Scientist: The target is the UPF0102 protein EQM14_07320 from Bacillota, and the binder is an antibody Fv with a heavy chain, HC, and a light chain, LC. Residues are numbered straight along each chain as shown.

Target sequence: MNNGLGPLGETYAAEYLRKQGFQILERNYRSRFGEIDIIAENGQYIVFAEVKTRRASSLAEPEEAVTPGKQKKIAKTALLYLQKHPTRLQPRFDVIGIVAAGTGSAVQSLRHVKDAFSYPSYY

Starting design: VH: QVQLQESGPGLVKPSETLSLTCTVSGGSVHVHNWSWIRQPPGKGLEWIGYINKLRVTYYNPSLKSRVTISVDTAKNQFSLNLNSVTAADTAVYYCARERPMVNRRGQPSQVYDVWGQGTPVTVSS VL: DIVMTQSPLSLPVTPGEPASMSCRSSQSLLDSSGRQLLDWYLQKPGQSPQLLIYLASSLASGVSDRFSGSGSGTNFTLKISRVEAEDVGVYYCMQLRRLFDTFGPGTKVDIK

Predicted starting complex, target first:
Amino acid sequence: MNNGLGPLGETYAAEYLRKQGFQILERNYRSRFGEIDIIAENGQYIVFAEVKTRRASSLAEPEEAVTPGKQKKIAKTALLYLQKHPTRLQPRFDVIGIVAAGTGSAVQSLRHVKDAFSYPSYY
Amino acid sequence: QVQLQESGPGLVKPSETLSLTCTVSGGSVHVHNWSWIRQPPGKGLEWIGYINKLRVTYYNPSLKSRVTISVDTAKNQFSLNLNSVTAADTAVYYCARERPMVNRRGQPSQVYDVWGQGTPVTVSS
Amino acid sequence: DIVMTQSPLSLPVTPGEPASMSCRSSQSLLDSSGRQLLDWYLQKPGQSPQLLIYLASSLASGVSDRFSGSGSGTNFTLKISRVEAEDVGVYYCMQLRRLFDTFGPGTKVDIK
């Protein structure tokens, strides 16, 4: 059985970001270091977003911190993206937590954590 | 209130490296994008390059091979190195903060809202 | 590359009277979201530049409403409704449409 929860959450998060005035630049951007779920920009920030999706029946908290190891992979991937796609926008790392209904494709809640982590040793 | 102050030697010999530092006070260097801009005597402003909070740099193509911009978070500073200088590099050098702004219509932009006072540099033998 | 031009390069003015200056770009500064990505800076004698206007027409904080900006695409205008002695200096436009930020050559405003 395919688990379609991740793609559902990413699609919902992308539409949410568009409604917030973002232009989606990339989805599932991969590098040798890792992957970024959504890259978007709004004229002030270029945002590298991690999307976390759960069913409402899950015991796990809907908003879990991105681990330091995952933060490093996201930051290294973002660095590669910025080297290939010059921009004057300020970089920002966001987390979008989505709780899907117990069944089907309905979304019960969304939480957008802006500037959720930083990576001060990025150079 | 954020303030920027350039420092460095005012005289540099041809073929040497020009090294300038911008000290940030009243704010943090790792929060915004930071630029170097210069003005040759009697001439207009020329953008040199900038560095973002991920330490990614973008440089004016005419200077790209000779320019390095870096950040020292411990000293709350960012710096410019310009290699192999000539008389054409004689200018006043400014550091500037670039930050996001939103106008009354909700339209976003990036602006140079804080500038250092500028430091004159002469390239002469 | 976007080439910026300004006219006039020298603008003698009389205190109390209006003044106007132009900025042109070799390519449109309009982006897909409808922004006009042009800023105006004033450099007073002996000082560093200061922001006057961003997004073609938005006044920066603390800037007198005697200043106004207008224009679209490739043609932009800065106006001073009543010139004051403190308005002397060089006015630069700057494009932000392309990453390689580009300043115009400046319009030098002097009292007659």

How does it sit?

Colleague: Both chains gather around target R88. HC E98 and LC D101 each form a salt bridge with it, and the side chains of HC N33 and HC Y50 hydrogen-bond to its backbone. To one side, HC L54 and V56 cover target L79, L82, P91 and F93; to the other, HC P100 and P108 rest on target G43, Q44 and Q90. Structures and outcomes here are all computed: they reflect predicted interface quality, and no experiment stands behind them.

Scientist: Take the first mutant, D to L at position 101 of LC. What is at stake?

Colleague: D101, in CDR-L3, holds one of the two salt bridges to target R88. The L101 mutant comes out ahead in the prediction and becomes the working design. L101 lies against R88 instead of pairing with its charge. With HC E98 still supplying a negative partner, an apolar neighbor probably suits the rest of that long side chain.

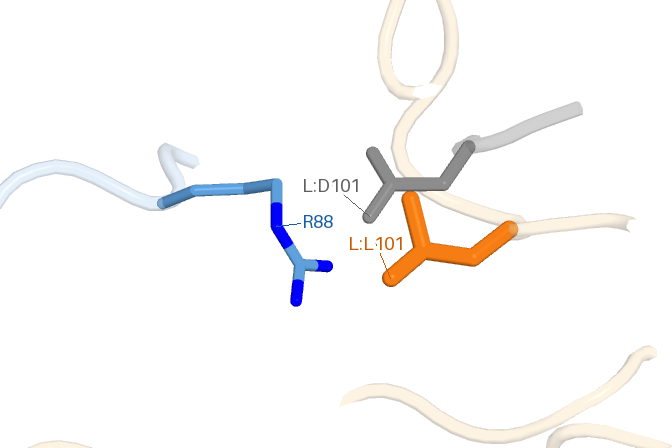
Close-up of LC D to L at position 101 beside target R88, with the old side chain gray, the new one orange and the target blue. These views use one predicted model apiece and draw its polar contacts as dashes; the discussion ignores those that don't recur across predictions.

Scientist: On that background, S to R at position 33 of LC, in CDR-L1?

Colleague: S33 makes no lasting contact with the target. With arginine there, predicted affinity is higher, and the substitution is kept. R33 forms a salt bridge with target E41, hydrogen-bonds through its side chain to the backbone of G21 and E41, and packs against N42. A positive charge facing an acidic residue is the likely reason.

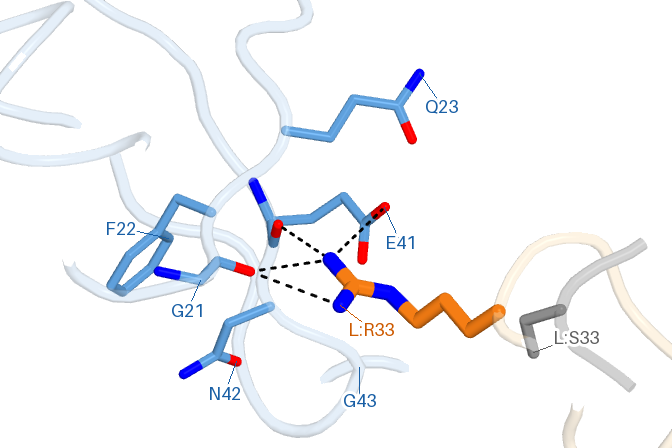
Close-up of LC S to R at position 33, with target G21, F22, Q23, E41, N42 and G43.

Scientist: Now four HC substitutions together: H to N at position 30, K to I at 53, R to G at 55 and E to D at 98.

Colleague: H30 has no steady contact. K53 packs on target P91, bonds to its backbone and forms a salt bridge with D115. R55 packs on Y123, and E98 pairs with R88. The combined mutant is superior by the score and becomes the working design. I53 still covers P91, and its own backbone now bonds to Y123; G55 hardly reaches Y123; D98 keeps the salt bridge. The contacts don't show which substitution helps, only that losing the K53 salt bridge is affordable in this combination.

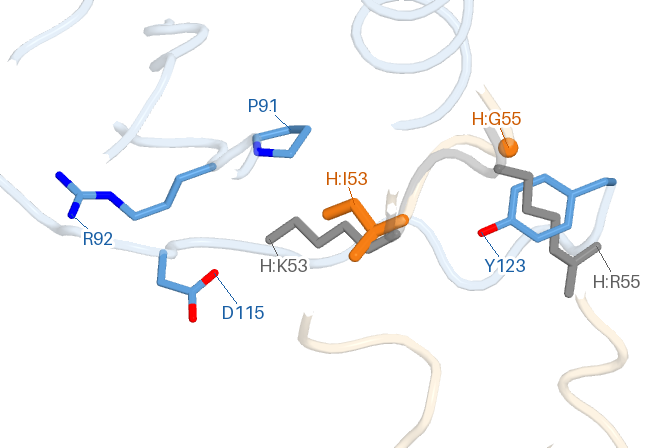
Close-up of HC K to I at position 53 and R to G at position 55, with target P91, R92, D115 and Y123.

Scientist: What about N to R at HC 33, L to E at HC 54 and L to V at LC 101?

Colleague: N33 bonds to the backbone of target R88, L54 packs on A78, F93 and Y119, and L101 packs on R88. This mutant is far less likely to bind, by the model, so the working design stands. The prediction gives no dependable placement, leaving no new contacts to read. A charged glutamate facing that largely apolar patch is a plausible problem, but the three changes can't be separated.

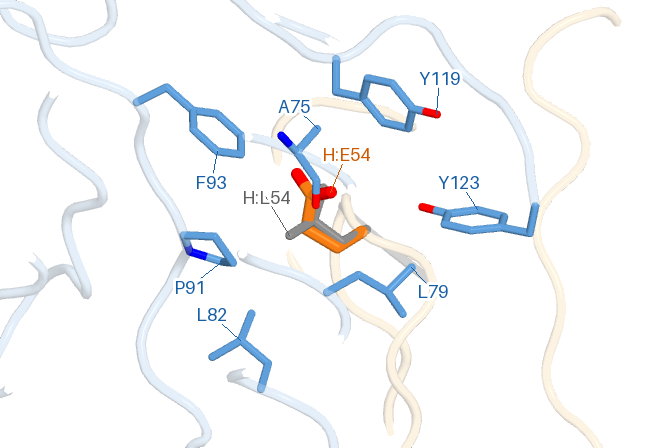
Close-up of HC L to E at position 54, laid onto the earlier pose, with target A75, L79, L82, P91, F93, Y119 and Y123.

Scientist: And N to T at position 52, P to I at 100 and Q to H at 110, all in HC?

Colleague: N52 packs on target P91. P100 packs on Q44, Y45 and Q90, while Q110 packs on R88 and L89 and bonds to the backbone of R88. Predicted binding is much weaker, and the mutant is dropped. Again the model can't settle the complex, so the contacts can't say which of the three does the damage.

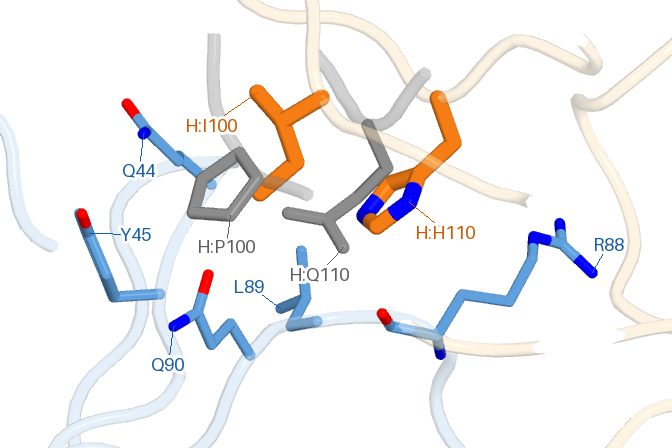
Close-up of HC Q to H at position 110 and P to I at position 100, with target Q44, Y45, R88, L89 and Q90.

Scientist: Still in HC, try Y to N at position 50, N to P at 52, D to S at 98 and P to K at 108.

Colleague: Y50 packs on target R88 and bonds to the backbone of T87; N52 packs on P91; D98 holds the salt bridge to R88; P108 packs on G43 and Q44. The mutant falls far behind in the prediction, and the working design is unchanged. No trustworthy pose emerges. Serine carries no charge to pair with R88, which may contribute, though four changes arrive at once.

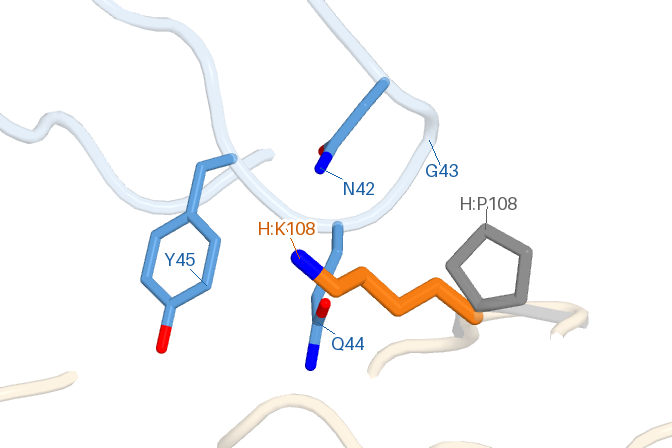
Close-up of HC P to K at position 108, laid onto the earlier pose, with target N42, G43, Q44 and Y45.

Scientist: Then H to Y at position 32, Y to W at 50, I to T at 53 and P to L at 100, again in HC?

Colleague: H32 only grazes target Q90. Y50 and P100 have the contacts just described, and I53 packs on P91. Predicted affinity is much lower, so this one isn't kept. W50 packs on T87 and R88 but loses the hydrogen bond, T53 has little hold on P91, and L100 no longer packs on Q90. D98 also stops packing on R88. Tryptophan's bulk may disturb the fit, but nothing isolates it.

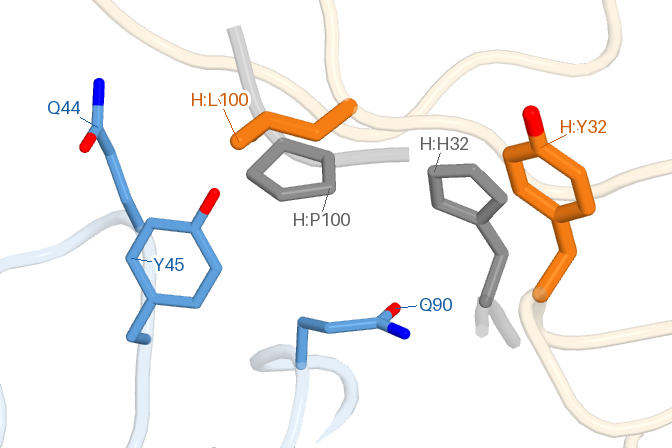
Close-up of HC P to L at position 100 and H to Y at position 32, with target Q44, Y45 and Q90.

Scientist: Position 50 by itself, then: Y to M in HC.

Colleague: It's the same Y50, packed on target R88 and bonded to the backbone of T87. Alone, this substitution makes the mutant more likely to bind, by the model, and it's carried forward. M50 gives up the bond but still packs on R88. Nearby, HC Y58 regains its packing on P86 and its bond to the backbone of L82, and N33 now packs on Q90. Perhaps the slimmer, flexible methionine lets these neighbors settle.

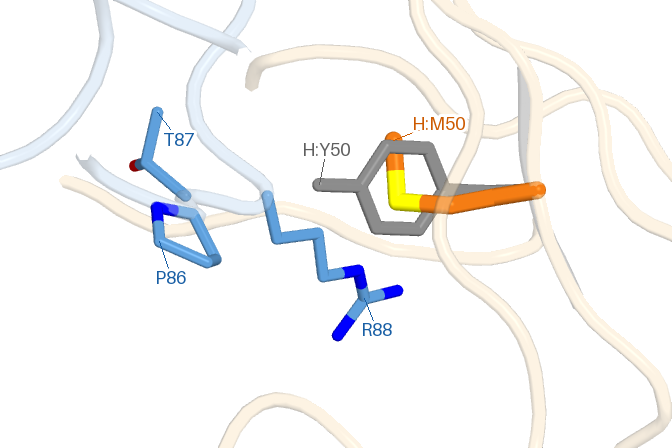
Close-up of HC Y to M at position 50, with target P86, T87 and R88.

Scientist: V to I at position 102 of HC?

Colleague: V102 packs on target Q44. Predicted binding hardly moves, so the working design stays. I102 touches Q44 only lightly; the backbone of HC M101 gains a bond to Q44, while that of Q110 loses one to R88. One apolar side chain replaces another, and the small gains and losses may cancel.

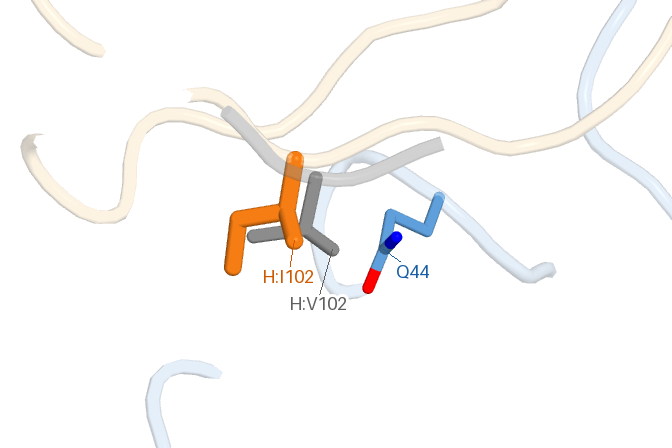
Close-up of HC V to I at position 102, with target Q44.

Scientist: Next, D to E at HC 98, P to N at HC 108, Q to G at HC 110 and R to G at LC 35.

Colleague: D98 pairs with target R88, P108 packs on G43 and Q44, Q110 packs on R88 and L89, and the side chain of LC R35 bonds to the backbone of G43. The mutant is inferior by the score and is set aside. E98 keeps its salt bridge and N108 even adds contact with N42, but G110 barely meets R88 and G35 meets nothing steadily. Two lost side chains are a likely cause, without proof of which matters more.

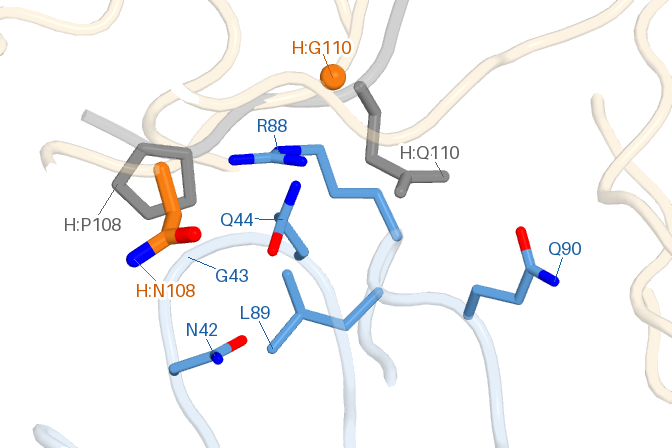
Close-up of HC P to N at position 108 and Q to G at position 110, with target N42, G43, Q44, R88, L89 and Q90.

Scientist: L to V at position 54 of HC?

Colleague: L54 packs on target A78 and F93. The prediction puts the mutant level with the working design, which is retained. V54 keeps F93 but not A78. Staying apolar probably matters more here than the exact size.

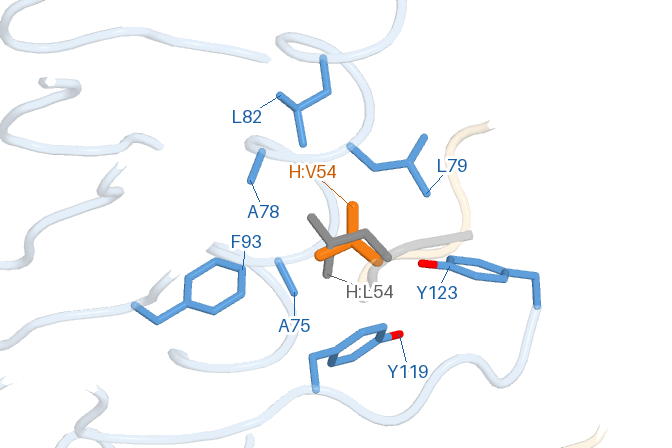
Close-up of HC L to V at position 54, with target A75, A78, L79, L82, F93, Y119 and Y123.

Scientist: Three in HC: N to Q at position 33, M back to Y at 50 and P to T at 100.

Colleague: N33 bonds to the backbone of target R88 and packs on Q90, M50 packs on R88, and P100 packs on Q44, Y45 and Q90. Predicted binding is weaker, and the mutant is rejected. Y50 recovers its bond to T87, yet Q33 loses Q90 and T100 keeps only Q44. The regained bond apparently doesn't make up for the thinner packing, though the causes remain mixed.

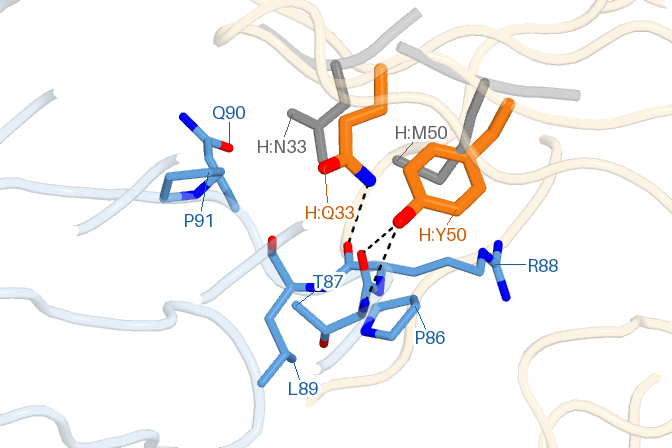
Close-up of HC N to Q at position 33 and M to Y at position 50, with target P86, T87, R88, L89, Q90 and P91.

Scientist: And N to H at HC 33, I to T at HC 53 and L to G at LC 96?

Colleague: N33 has those same contacts, I53 packs on target P91, and LC L96 just brushes R88. This trio comes out ahead in the prediction and becomes the working design. H33 keeps both the bond to R88's backbone and the packing on Q90. T53 and G96 touch little. Elsewhere, HC L54 reaches L79 and LC S32 bonds to Q23, but M50 and N52 lose packing. The contacts don't clearly explain the gain.

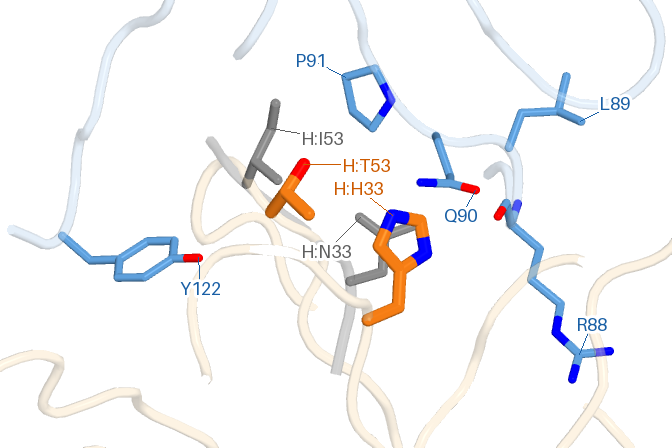
Close-up of HC N to H at position 33 and I to T at position 53, with target R88, L89, Q90, P91 and Y122.

Scientist: Now D to N at HC 98, R to S at LC 33 and L to S at LC 101.

Colleague: D98 and LC R33 hold the salt bridges to target R88 and E41, and L101 packs on R88. Predicted affinity drops sharply, so the working design remains. The pose shifts; N98 and S101 barely touch R88, and S33 makes no steady contact. Losing two charge pairs together is the likely trouble.

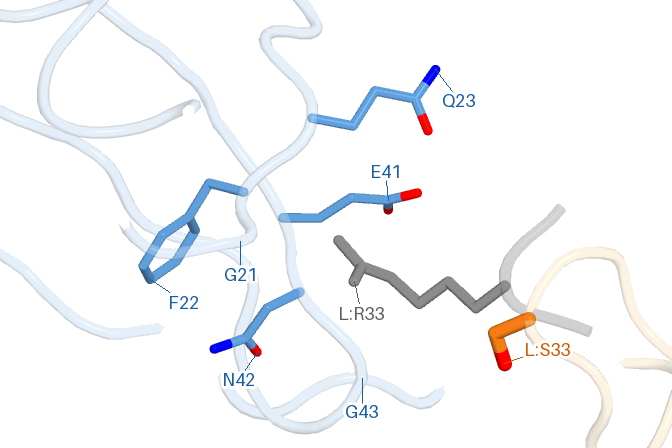
Close-up of LC R to S at position 33, with target G21, F22, Q23, E41, N42 and G43.

Scientist: S to D at position 32 of LC?

Colleague: S32 hydrogen-bonds to target Q23. The score barely distinguishes this mutant from the working design, which stays. D32 loses that bond and brings a negative charge near E41, normally unfavorable. The contacts don't say what offsets it.

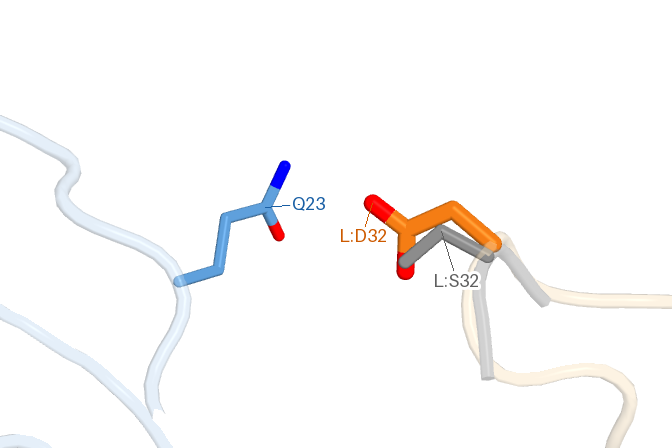
Close-up of LC S to D at position 32, with target Q23.

Scientist: L to M at position 54 of HC?

Colleague: L54 now packs on target L79, P91 and F93, and its backbone bonds to S121. Predicted affinity is about the same, and the substitution isn't adopted. M54 keeps all three packing contacts and adds Y119, but the S121 bond goes. Another apolar side chain seems to serve equally well.

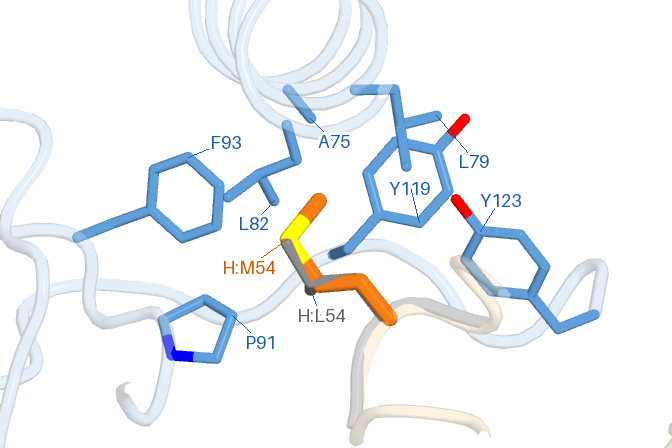
Close-up of HC L to M at position 54, with target A75, L79, L82, P91, F93, Y119 and Y123.

Scientist: V to A at HC 56, D to N at HC 98, S to R at LC 32 and G to Y at LC 96?

Colleague: V56 packs on target L82, D98 pairs with R88, S32 bonds to Q23, and G96 scarcely touches R88. The mutant is far inferior by the score and is discarded. Y96 does pack on R88, but N98 loses its hold there, A56 barely reaches L79 and L82, and R32 has only faint contact. The missing salt bridge probably hurts, though its share is unknown.

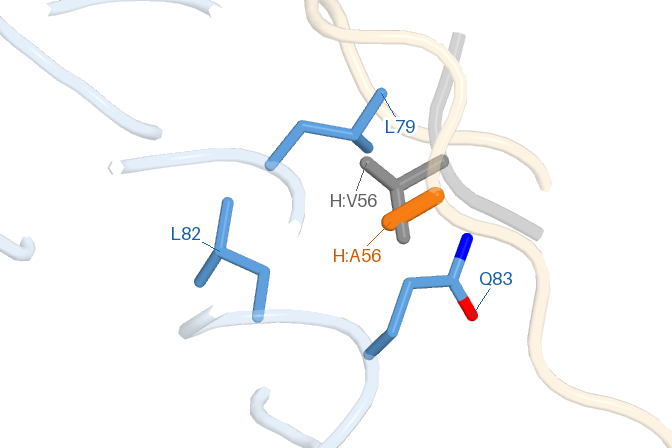
Close-up of HC V to A at position 56, with target L79, L82 and Q83.

Scientist: So which design stands?

Colleague: The one carrying H33, T53 and LC G96 on top of the earlier gains. It's predicted to be far better than the start.

Final design: VH: QVQLQESGPGLVKPSETLSLTCTVSGGSVNVHHWSWIRQPPGKGLEWIGMINTLGVTYYNPSLKSRVTISVDTAKNQFSLNLNSVTAADTAVYYCARDRPMVNRRGQPSQVYDVWGQGTPVTVSS VL: DIVMTQSPLSLPVTPGEPASMSCRSSQSLLDSRGRQLLDWYLQKPGQSPQLLIYLASSLASGVSDRFSGSGSGTNFTLKISRVEAEDVGVYYCMQGRRLFLTFGPGTKVDIK

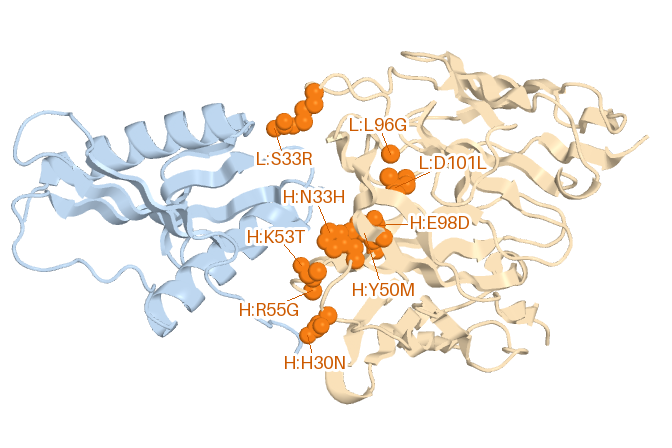
The whole final complex, target pale blue and binder pale orange, with side chains that differ from the start as orange spheres.

Scientist: What does this target want from a binder?

Colleague: The predictions favor an acid at HC 98 for target R88, with an apolar side chain beside it at LC 101. Leucine there beats aspartate on its own; valine and serine appear only in losing combinations. Across the site, arginine at LC 33 answers E41, also a gain on its own.

HC 54 wants to be apolar: leucine, valine and methionine score alike, while glutamate appears only in a failed combination. Methionine is favored over tyrosine at HC 50. At HC 33, asparagine and histidine both keep the R88 backbone bond and the Q90 packing.

More tentatively, keep HC P100, P108 and Q110, V56, and LC R35, since every replacement tried sits in a losing group. HC 53 and LC 32 look more forgiving. Above all, avoid neutralizing HC 98: serine and asparagine lose every time, though always in company.